User: The target is a polymerase nucleotidyl transferase domain-containing protein from Planctomycetia.

Target sequence: MLPQFDENGYLPPGIHRCEVDEIVKRFGTGSPEREVETQELLDFIEWARRAGIRRLVINGSFATGKAAPNDVDIVVLPGADYPRGENACTEEESRWPFLQIVVAVDDDDLQTWALEDFGTDRTQLKKGVVEVSL

Starting nanobody, numbered sequentially: QVKLEESGGGLVQAGGSLRLSCAASGSLSGIYNMGWFRQAPGKEREFVADIYSSRGTTYYADSVKGRFTIYRDNYKNTVYLQMNSLKPEDTAVYYCNAFDFFRNEDYWGQGTQVTVSS

Predicted structure:
């Protein structure tokens, strides 16, 4: 279960794991922006499960109390057994215009994106991010 | 879609140096990593080095660590392999590779010959 927002509208610093339905409840309403972004996010999570993505972390203003974020910042980590070539399930036609996606190279790279690049605001204040159970 | 053009191969004496270049063109936004593989006569193609788009993290085969350096110039969309302290065992055709993550497609260059004489 995700903790309460602090006085800045942030989750406490760190990576908070939750199920997709909690993402929808906490972040999926409150503005037309959030509704559209959440629909794309749900579609992307479905793709990520089929594609063999191991970790998926949601960051940026979407993972805050901001009423109308402009996009969803995401970092994903493919597993070592991520399907390549003819076994792939993903094509160019899968498009998510409101998602800003980074593909991390390993767990350390994901931790750096999640906690240092996305886990701080523009004033270097720490904030929490959300990892979706895949 | 993605086109890779290698250059910089040639004949060099043991202990010498070469720099390979791989110029990339086309739709590069989905490229996850770029790197080099090599294939000696009668052997399987083997990994040499790669560099990742995320933060420019690099990885090397054990046989080349400390001798080879991979780096990139984002202005030219070019990846380089600086090969120092070359050995006859480094003789091979060197292939540039790029991987597009969402298309799940590998792209390969034509290969460039590196020959290291003793």
């Amino acid at each position: 279960m995700l903790p309460q927002f602090d006085e800045n509208g942030y989750l406490p610093p760190g990576i908070h794991r939750c199920e997709v339905d909690e993402i929808v409840k906490r972040f999926g309403t409150g503005s037309p922006e959030r509704e559209v972004e959440t629909q794309e996010l749900l579609d992307f999570i479905e793709w990520a499960r089929r594609a063999g993505i191991r970790r998926l972390v949601i960051n940026g203003s979407f993972a805050t109390g901001k009423a109308a974020p402009n996009d969803v910042d995401i970092v994903v980590l493919p597993g070592a057994d991520y399907p390549r070539g003819e076994n792939a399930c993903t094509e160019e036609e899968s498009r998510w215009p409101f998602l800003q996606i980074v593909v991390a190279v390993d767990d350390d790279d994901l931790q750096t994106w999640a906690l240092e690049d996305f886990g701080t605001d523009r004033t270097q204040l720490k904030k929490g991010v959300v990892e979706v159970s895949l | 879609q993605v086109k890779l053009e290698e250059s910089g191969g040639g004949l060099v004496q043991a202990g010498g140096s070469l720099r390979l270049s791989c110029a990339a063109s086309g739709s590069l936004s989905g490229i996850y990593n770029m790197g080099w593989f090599r294939q000696a006569p009668g052997k399987e193609r083997e990994f040499v080095a790669d560099i990742y788009s995320s933060r420019g993290t690099t990885y090397y085969a054990d046989s080349v660590k400390g001798r080879f350096t991979i780096y990139r110039d984002n202005y030219k969309n070019t990846v380089y392999l600086q090969m120092n302290s070359l050995k006859p065992e480094d003789t091979a055709v060197y292939y540039c590779n790029a991987f597009d993550f969402f298309r799940n497609e590998d792209y390969w260059g034509q290969g460039t010959q590196v020959t290291v004489s003793s």

All structures and outcomes here are model predictions, and none has been checked by experiment.

What does Y52L do?

Reply: Y52, in the binder's CDR2, rests against target V105. Changing it to leucine is predicted to be deleterious, so the starting design remains the incumbent. The variant has no reliable binding pose. Leucine is hydrophobic enough for a valine partner, so the ring's shape or reach may be what matters.

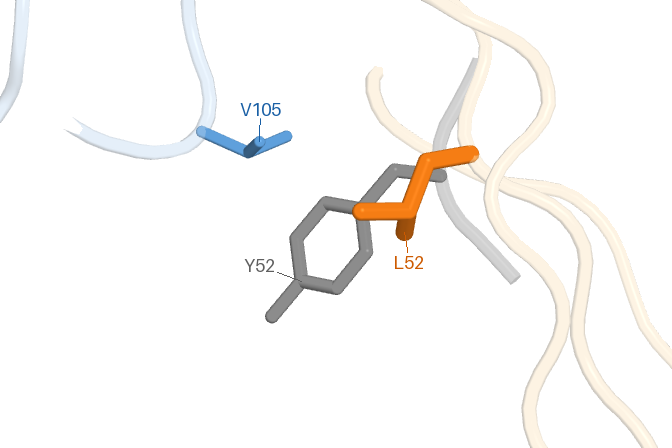
Y52L beside target V105, with the old side chain gray, the new one orange and target residues blue. The close-ups each come from a single predicted structure, whose polar contacts are dashed; the text counts only contacts that most of the models share.

User: What about N104T in CDR3?

Reply: N104 hydrogen-bonds to the target backbone at P83 and G85 and lies against R84 and A88. The variant is expected to be a stronger binder and becomes the incumbent. Threonine settles against target Y82 and P83, while binder F99 and D106 lose their contacts with R84. Its methyl group may suit these rings better than an amide does.

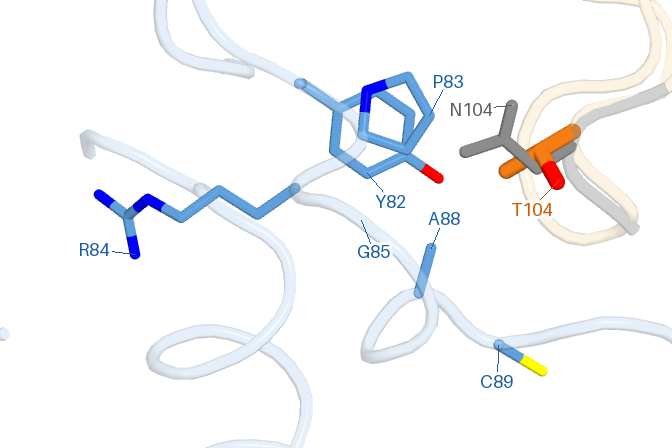
N104T with target Y82, P83, R84, G85, A88 and C89.

User: How do Y52A and R103Y fare together?

Reply: In the incumbent, Y52 touches target V105, and CDR3's R103 lies against target E91. The pair is predicted to be strongly deleterious and is not kept. No dependable pose emerges. Losing the ring at 52 could be responsible, as could removing a positive charge beside an acidic loop, and this variant cannot separate the two.

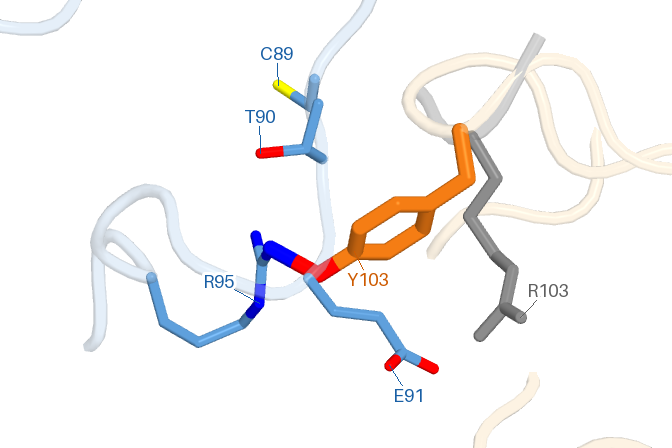
R103Y near target C89, T90, E91 and R95.

User: What happens with F102W?

Reply: CDR3's F102 sits in a hydrophobic patch formed by target W47, W96, I101 and V103. The edit is predicted to be neutral, and the incumbent stands. Tryptophan reaches target F44 and E93 and makes a backbone hydrogen bond with E91, but gives up V103. Nearby, binder F99 and R103 gain contacts while F101 loses target I53. The patch seems to accept either ring, with gains and losses balancing.

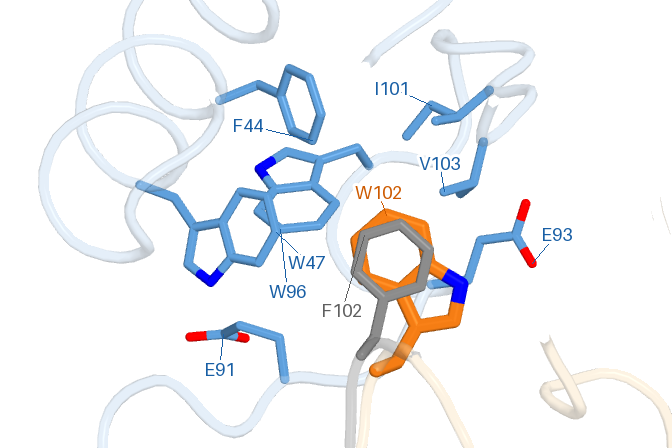
F102W among target F44, W47, E91, E93, W96, I101 and V103.

User: And F101Y, next door?

Reply: F101 nestles among target I53, P78, Y82 and V103, and its backbone hydrogen-bonds to Y82. With tyrosine, the nanobody is expected to be a much weaker binder, so phenylalanine stays. The model cannot place this variant with confidence. The only addition is a hydroxyl, which suggests a snug, nonpolar pocket with no room or partner for it.

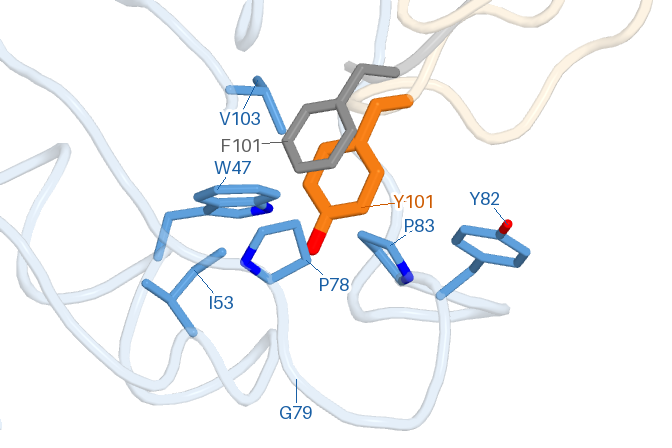
F101Y with target residues including I53, P78, Y82 and V103.

User: What does R55N do in CDR2?

Reply: R55 lies along target D109, T112 and W113 and forms salt bridges with D109 and D117. The prediction is neutral, leaving the incumbent unchanged. Asparagine keeps only the contact with D109, while binder S54 gains a backbone hydrogen bond to W113. The salt bridges appear dispensable, at least when a small polar residue takes over.

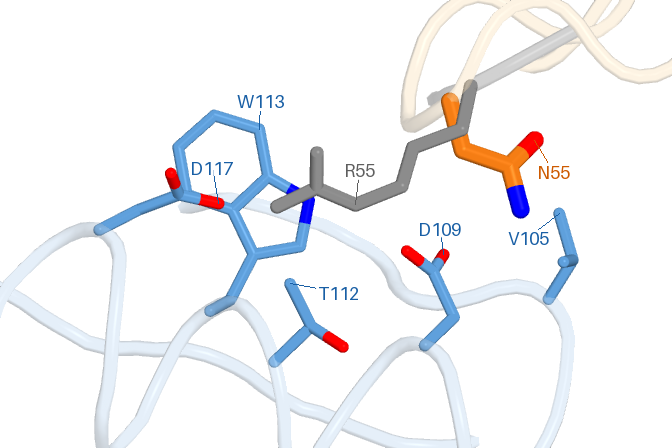
R55N with target V105, D109, T112, W113 and D117.

User: How about R55I?

Reply: This removes the same arginine from target D109, T112, W113 and D117. The edit is predicted to be strongly deleterious and is dropped. There is no trustworthy pose to inspect. Since asparagine is tolerated, lost charge is an unlikely explanation by itself. A branched, nonpolar side chain may sit poorly beside the aspartates or strain the loop.

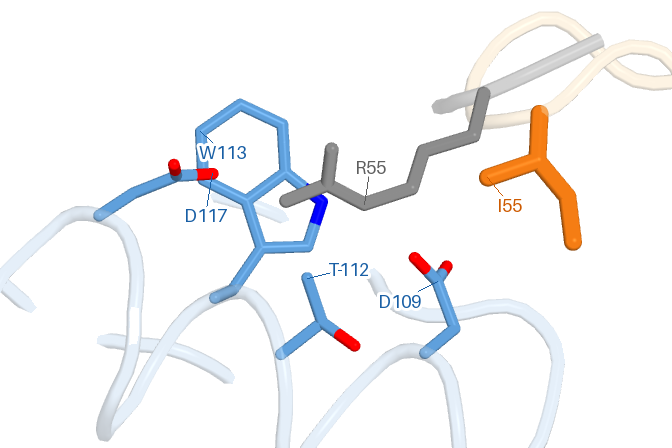
R55I with target D109, T112, W113 and D117.

User: What about F101I?

Reply: Isoleucine replaces the ring that touches target I53, P78, Y82 and V103. A much weaker binder is expected, and the incumbent holds. I101 of the binder keeps P78, Y82, V103 and the backbone hydrogen bond, but misses I53, and binder F102 loses V103. New contacts from binder Y32, F99 and D106 do not compensate. Isoleucine probably fills the pocket less well than a flat ring.

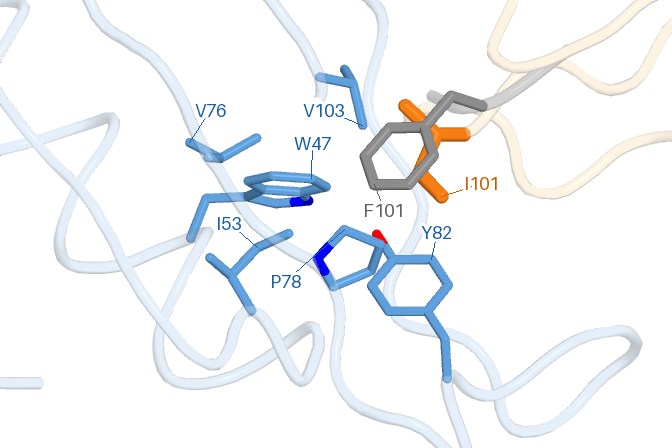
F101I among target W47, I53, V76, P78, Y82 and V103.

User: What if Y32F is combined with Y52D?

Reply: Y32, in CDR1, lies on target V103 and V105 and hydrogen-bonds to the backbone of A104, while Y52 touches V105. The combination is predicted to be deleterious and is not carried forward. F32 shifts toward target I101, V102 and V103 without that hydrogen bond, and D52 still meets V105. The missing bond or a charge against valine could each be costly, but neither edit is isolated.

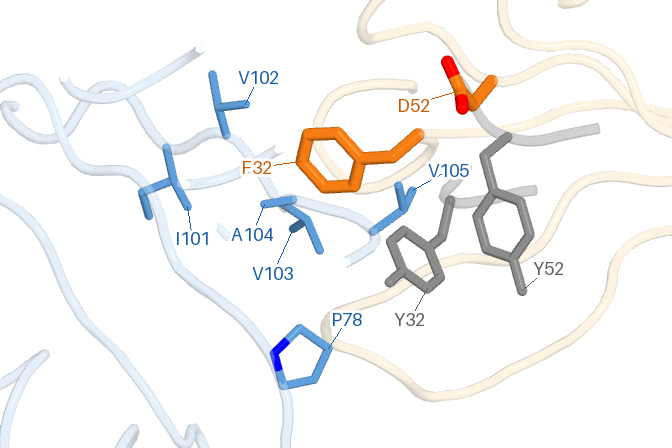
Y32F and Y52D with target P78 and the stretch from I101 to V105.

User: What does R55Y do?

Reply: The incumbent's arginine contacts target T112 and W113 and pairs with D109 and D117. Tyrosine is expected to give a weaker binder, so R55 remains. The ring lies against T112, W113 and D117 and hydrogen-bonds to D117, but loses D109. Both arginine and asparagine touch D109, so a polar contact there may matter more than added aromatic surface.

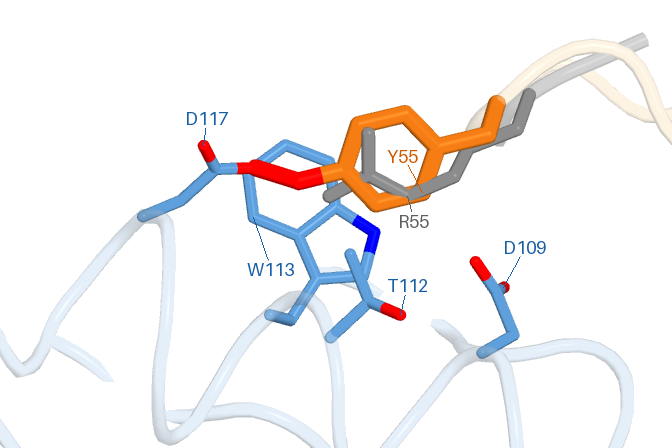
R55Y with target D109, T112, W113 and D117.

User: How do Y52I and T57N fare as a pair?

Reply: Both are in CDR2, where Y52 leans on target V105 and T57 only grazes it. Together they are predicted to be strongly deleterious, and neither is kept. The new residues meet V105 much as the old ones do, but binder S54 loses its hydrogen bonds to D109 and W113, and R55 no longer lies against D109. The loop may be shifting away from that helix, though either edit could be the cause.

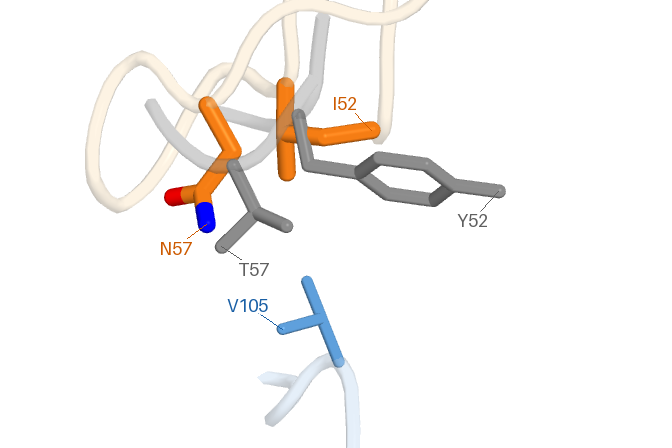
Y52I and T57N beside target V105.

User: And F101L?

Reply: Leucine takes the phenylalanine's place among target I53, P78, Y82 and V103. The variant is expected to be a far weaker binder, and the incumbent stays. Its pose is too uncertain to interpret. Taken with tyrosine and isoleucine, it suggests that the pocket needs the size and flatness of a ring, without a polar tip.

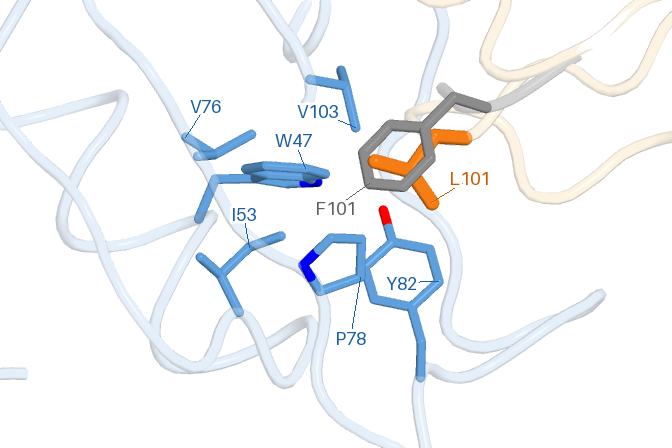
F101L among target W47, I53, V76, P78, Y82 and V103.

User: What happens with Y32W?

Reply: Y32 covers target V103 and V105 and hydrogen-bonds to the A104 backbone. This edit is predicted to be beneficial, making the variant the new incumbent, with N104T retained. Tryptophan keeps both valines, extends to target P78 and hydrogen-bonds to the backbone of V103 instead. The larger ring probably covers more nonpolar surface while still offering a donor to the strand. That appears to outweigh binder D100 coming close to the like-charged target E93.

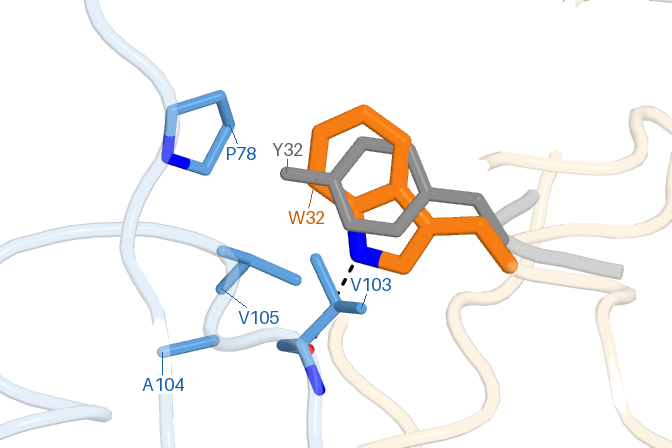
Y32W with target P78, V103, A104 and V105.

User: What about T57I together with F102W?

Reply: T57 only brushes target V105. In this incumbent, F102 touches target F44, W47, C89, W96, I101 and V103, with a backbone hydrogen bond to C89. The pair is expected to make a stronger binder, and both edits enter the incumbent.

I57 rests on target V105 and D109, while W102 trades C89 and V103 for E93 and a backbone bond with E91. Binder Y59 gains a hydrogen bond to target D106, binder F99 meets Y82 and R84, and D100 is no longer close to E93, although R103 loses a salt bridge there. Better coverage of V105 is a plausible reason, but this variant alone cannot assign the credit.

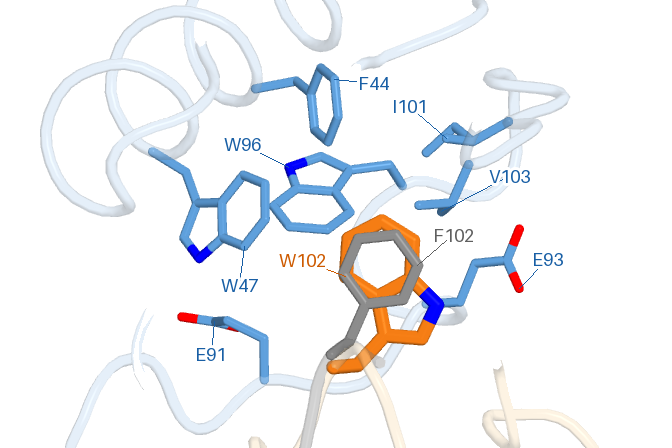
F102W among target F44, W47, E91, E93, W96, I101 and V103.

User: What does F99N do?

Reply: F99, in CDR3, now lies against target Y82 and R84. Asparagine is predicted to be deleterious and is not adopted. It makes no lasting contact with the target. Binder W102 and T104 also lose their backbone bonds to E91 and G85, and binder D106 loses its salt bridge with R84. The ring may help hold CDR3 against this target loop.

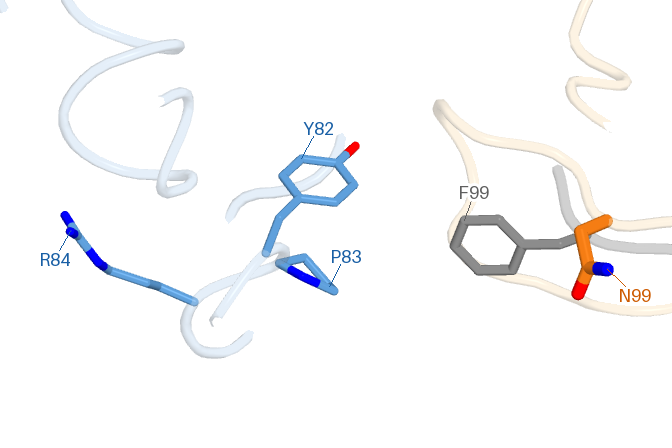
F99N with target Y82, P83 and R84.

User: How about F99R with W102F?

Reply: F99 touches target Y82 and R84, and W102 contacts F44, W47, E93, W96 and I101 and bonds to the E91 backbone. A much weaker binder is expected, so the incumbent is unchanged. R99 hardly reaches R84, and F102 touches only W47, S94 and W96. Binder W32 loses its hydrogen bond, and R103 its salt bridge with E92. Placing arginine near target R84 may be unfavorable, but the two edits are confounded here.

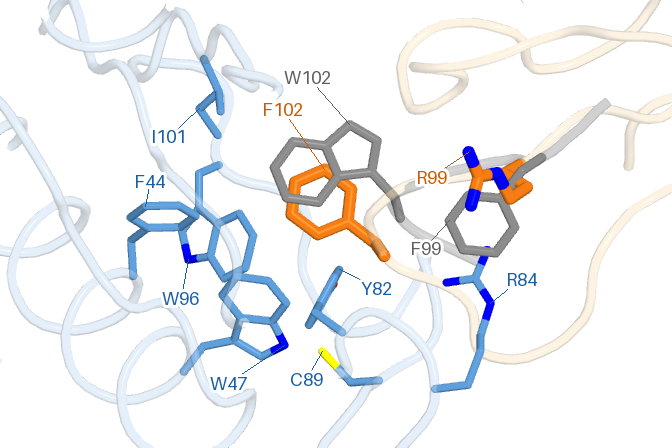
W102F and F99R with target residues including W47, Y82, R84 and W96.

User: And W102F alone?

Reply: It removes the same tryptophan from the patch around target F44, W47, W96 and I101. The effect is predicted to be neutral, and the incumbent keeps W102. Phenylalanine holds those contacts and gains V103, and binder F101 regains I53, while F99 loses Y82 and R84. Either ring again seems to serve. This points to F99R as the main liability in the previous variant, and to T57I as the likely source of the gain when paired with F102W.

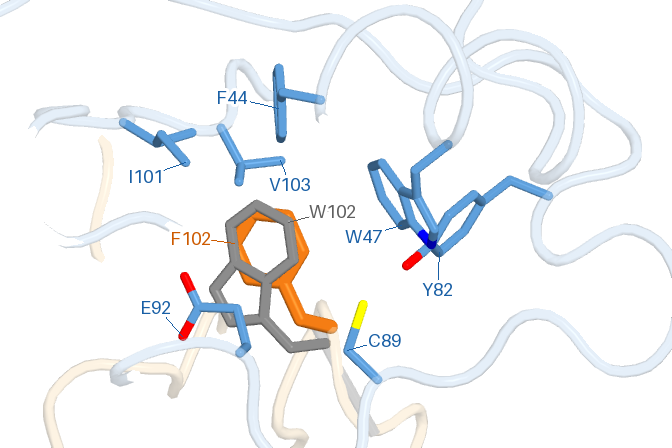
W102F with target residues including F44, W47, I101 and V103.

User: Which design comes out best overall?

Reply: The incumbent carrying Y32W, T57I, F102W and N104T. It is expected to be a much stronger binder than the start, and its interface is modelled with confidence.

Final sequence: QVKLEESGGGLVQAGGSLRLSCAASGSLSGIWNMGWFRQAPGKEREFVADIYSSRGITYYADSVKGRFTIYRDNYKNTVYLQMNSLKPEDTAVYYCNAFDFWRTEDYWGQGTQVTVSS

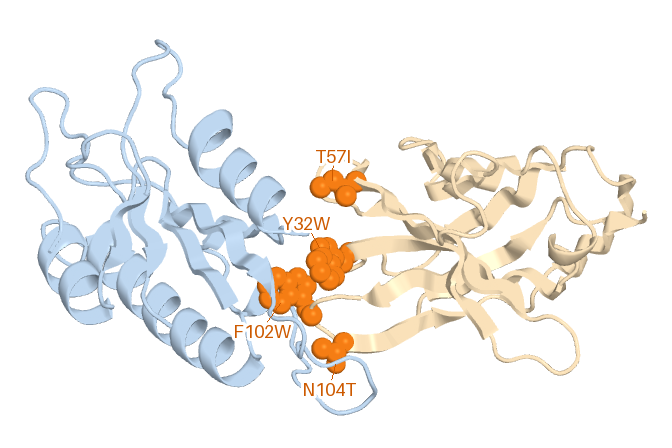
The final complex, with the target pale blue, the binder pale orange and side chains that differ from the start as orange spheres.

User: What does this target want from a binder?

Reply: The predictions favor an aromatic core in CDR3. Binder position 101 is the most demanding, needing phenylalanine against target P78, Y82 and V103. Position 102 accepts phenylalanine or tryptophan in the patch around W47 and W96. Position 99 prefers phenylalanine beside Y82 and R84, and 104 does better with threonine than asparagine against the same loop.

In CDR1, they favor tryptophan at 32, combining nonpolar cover with a hydrogen bond to the target backbone. In CDR2, they favor tyrosine at 52 and probably isoleucine at 57 around target V105, with arginine or asparagine at 55 beside D109.

They argue against tyrosine, leucine or isoleucine at 101, isoleucine or tyrosine at 55, and asparagine or probably arginine at 99. Every variant lacking Y52 is also predicted to be weaker, though only leucine is assessed there on its own.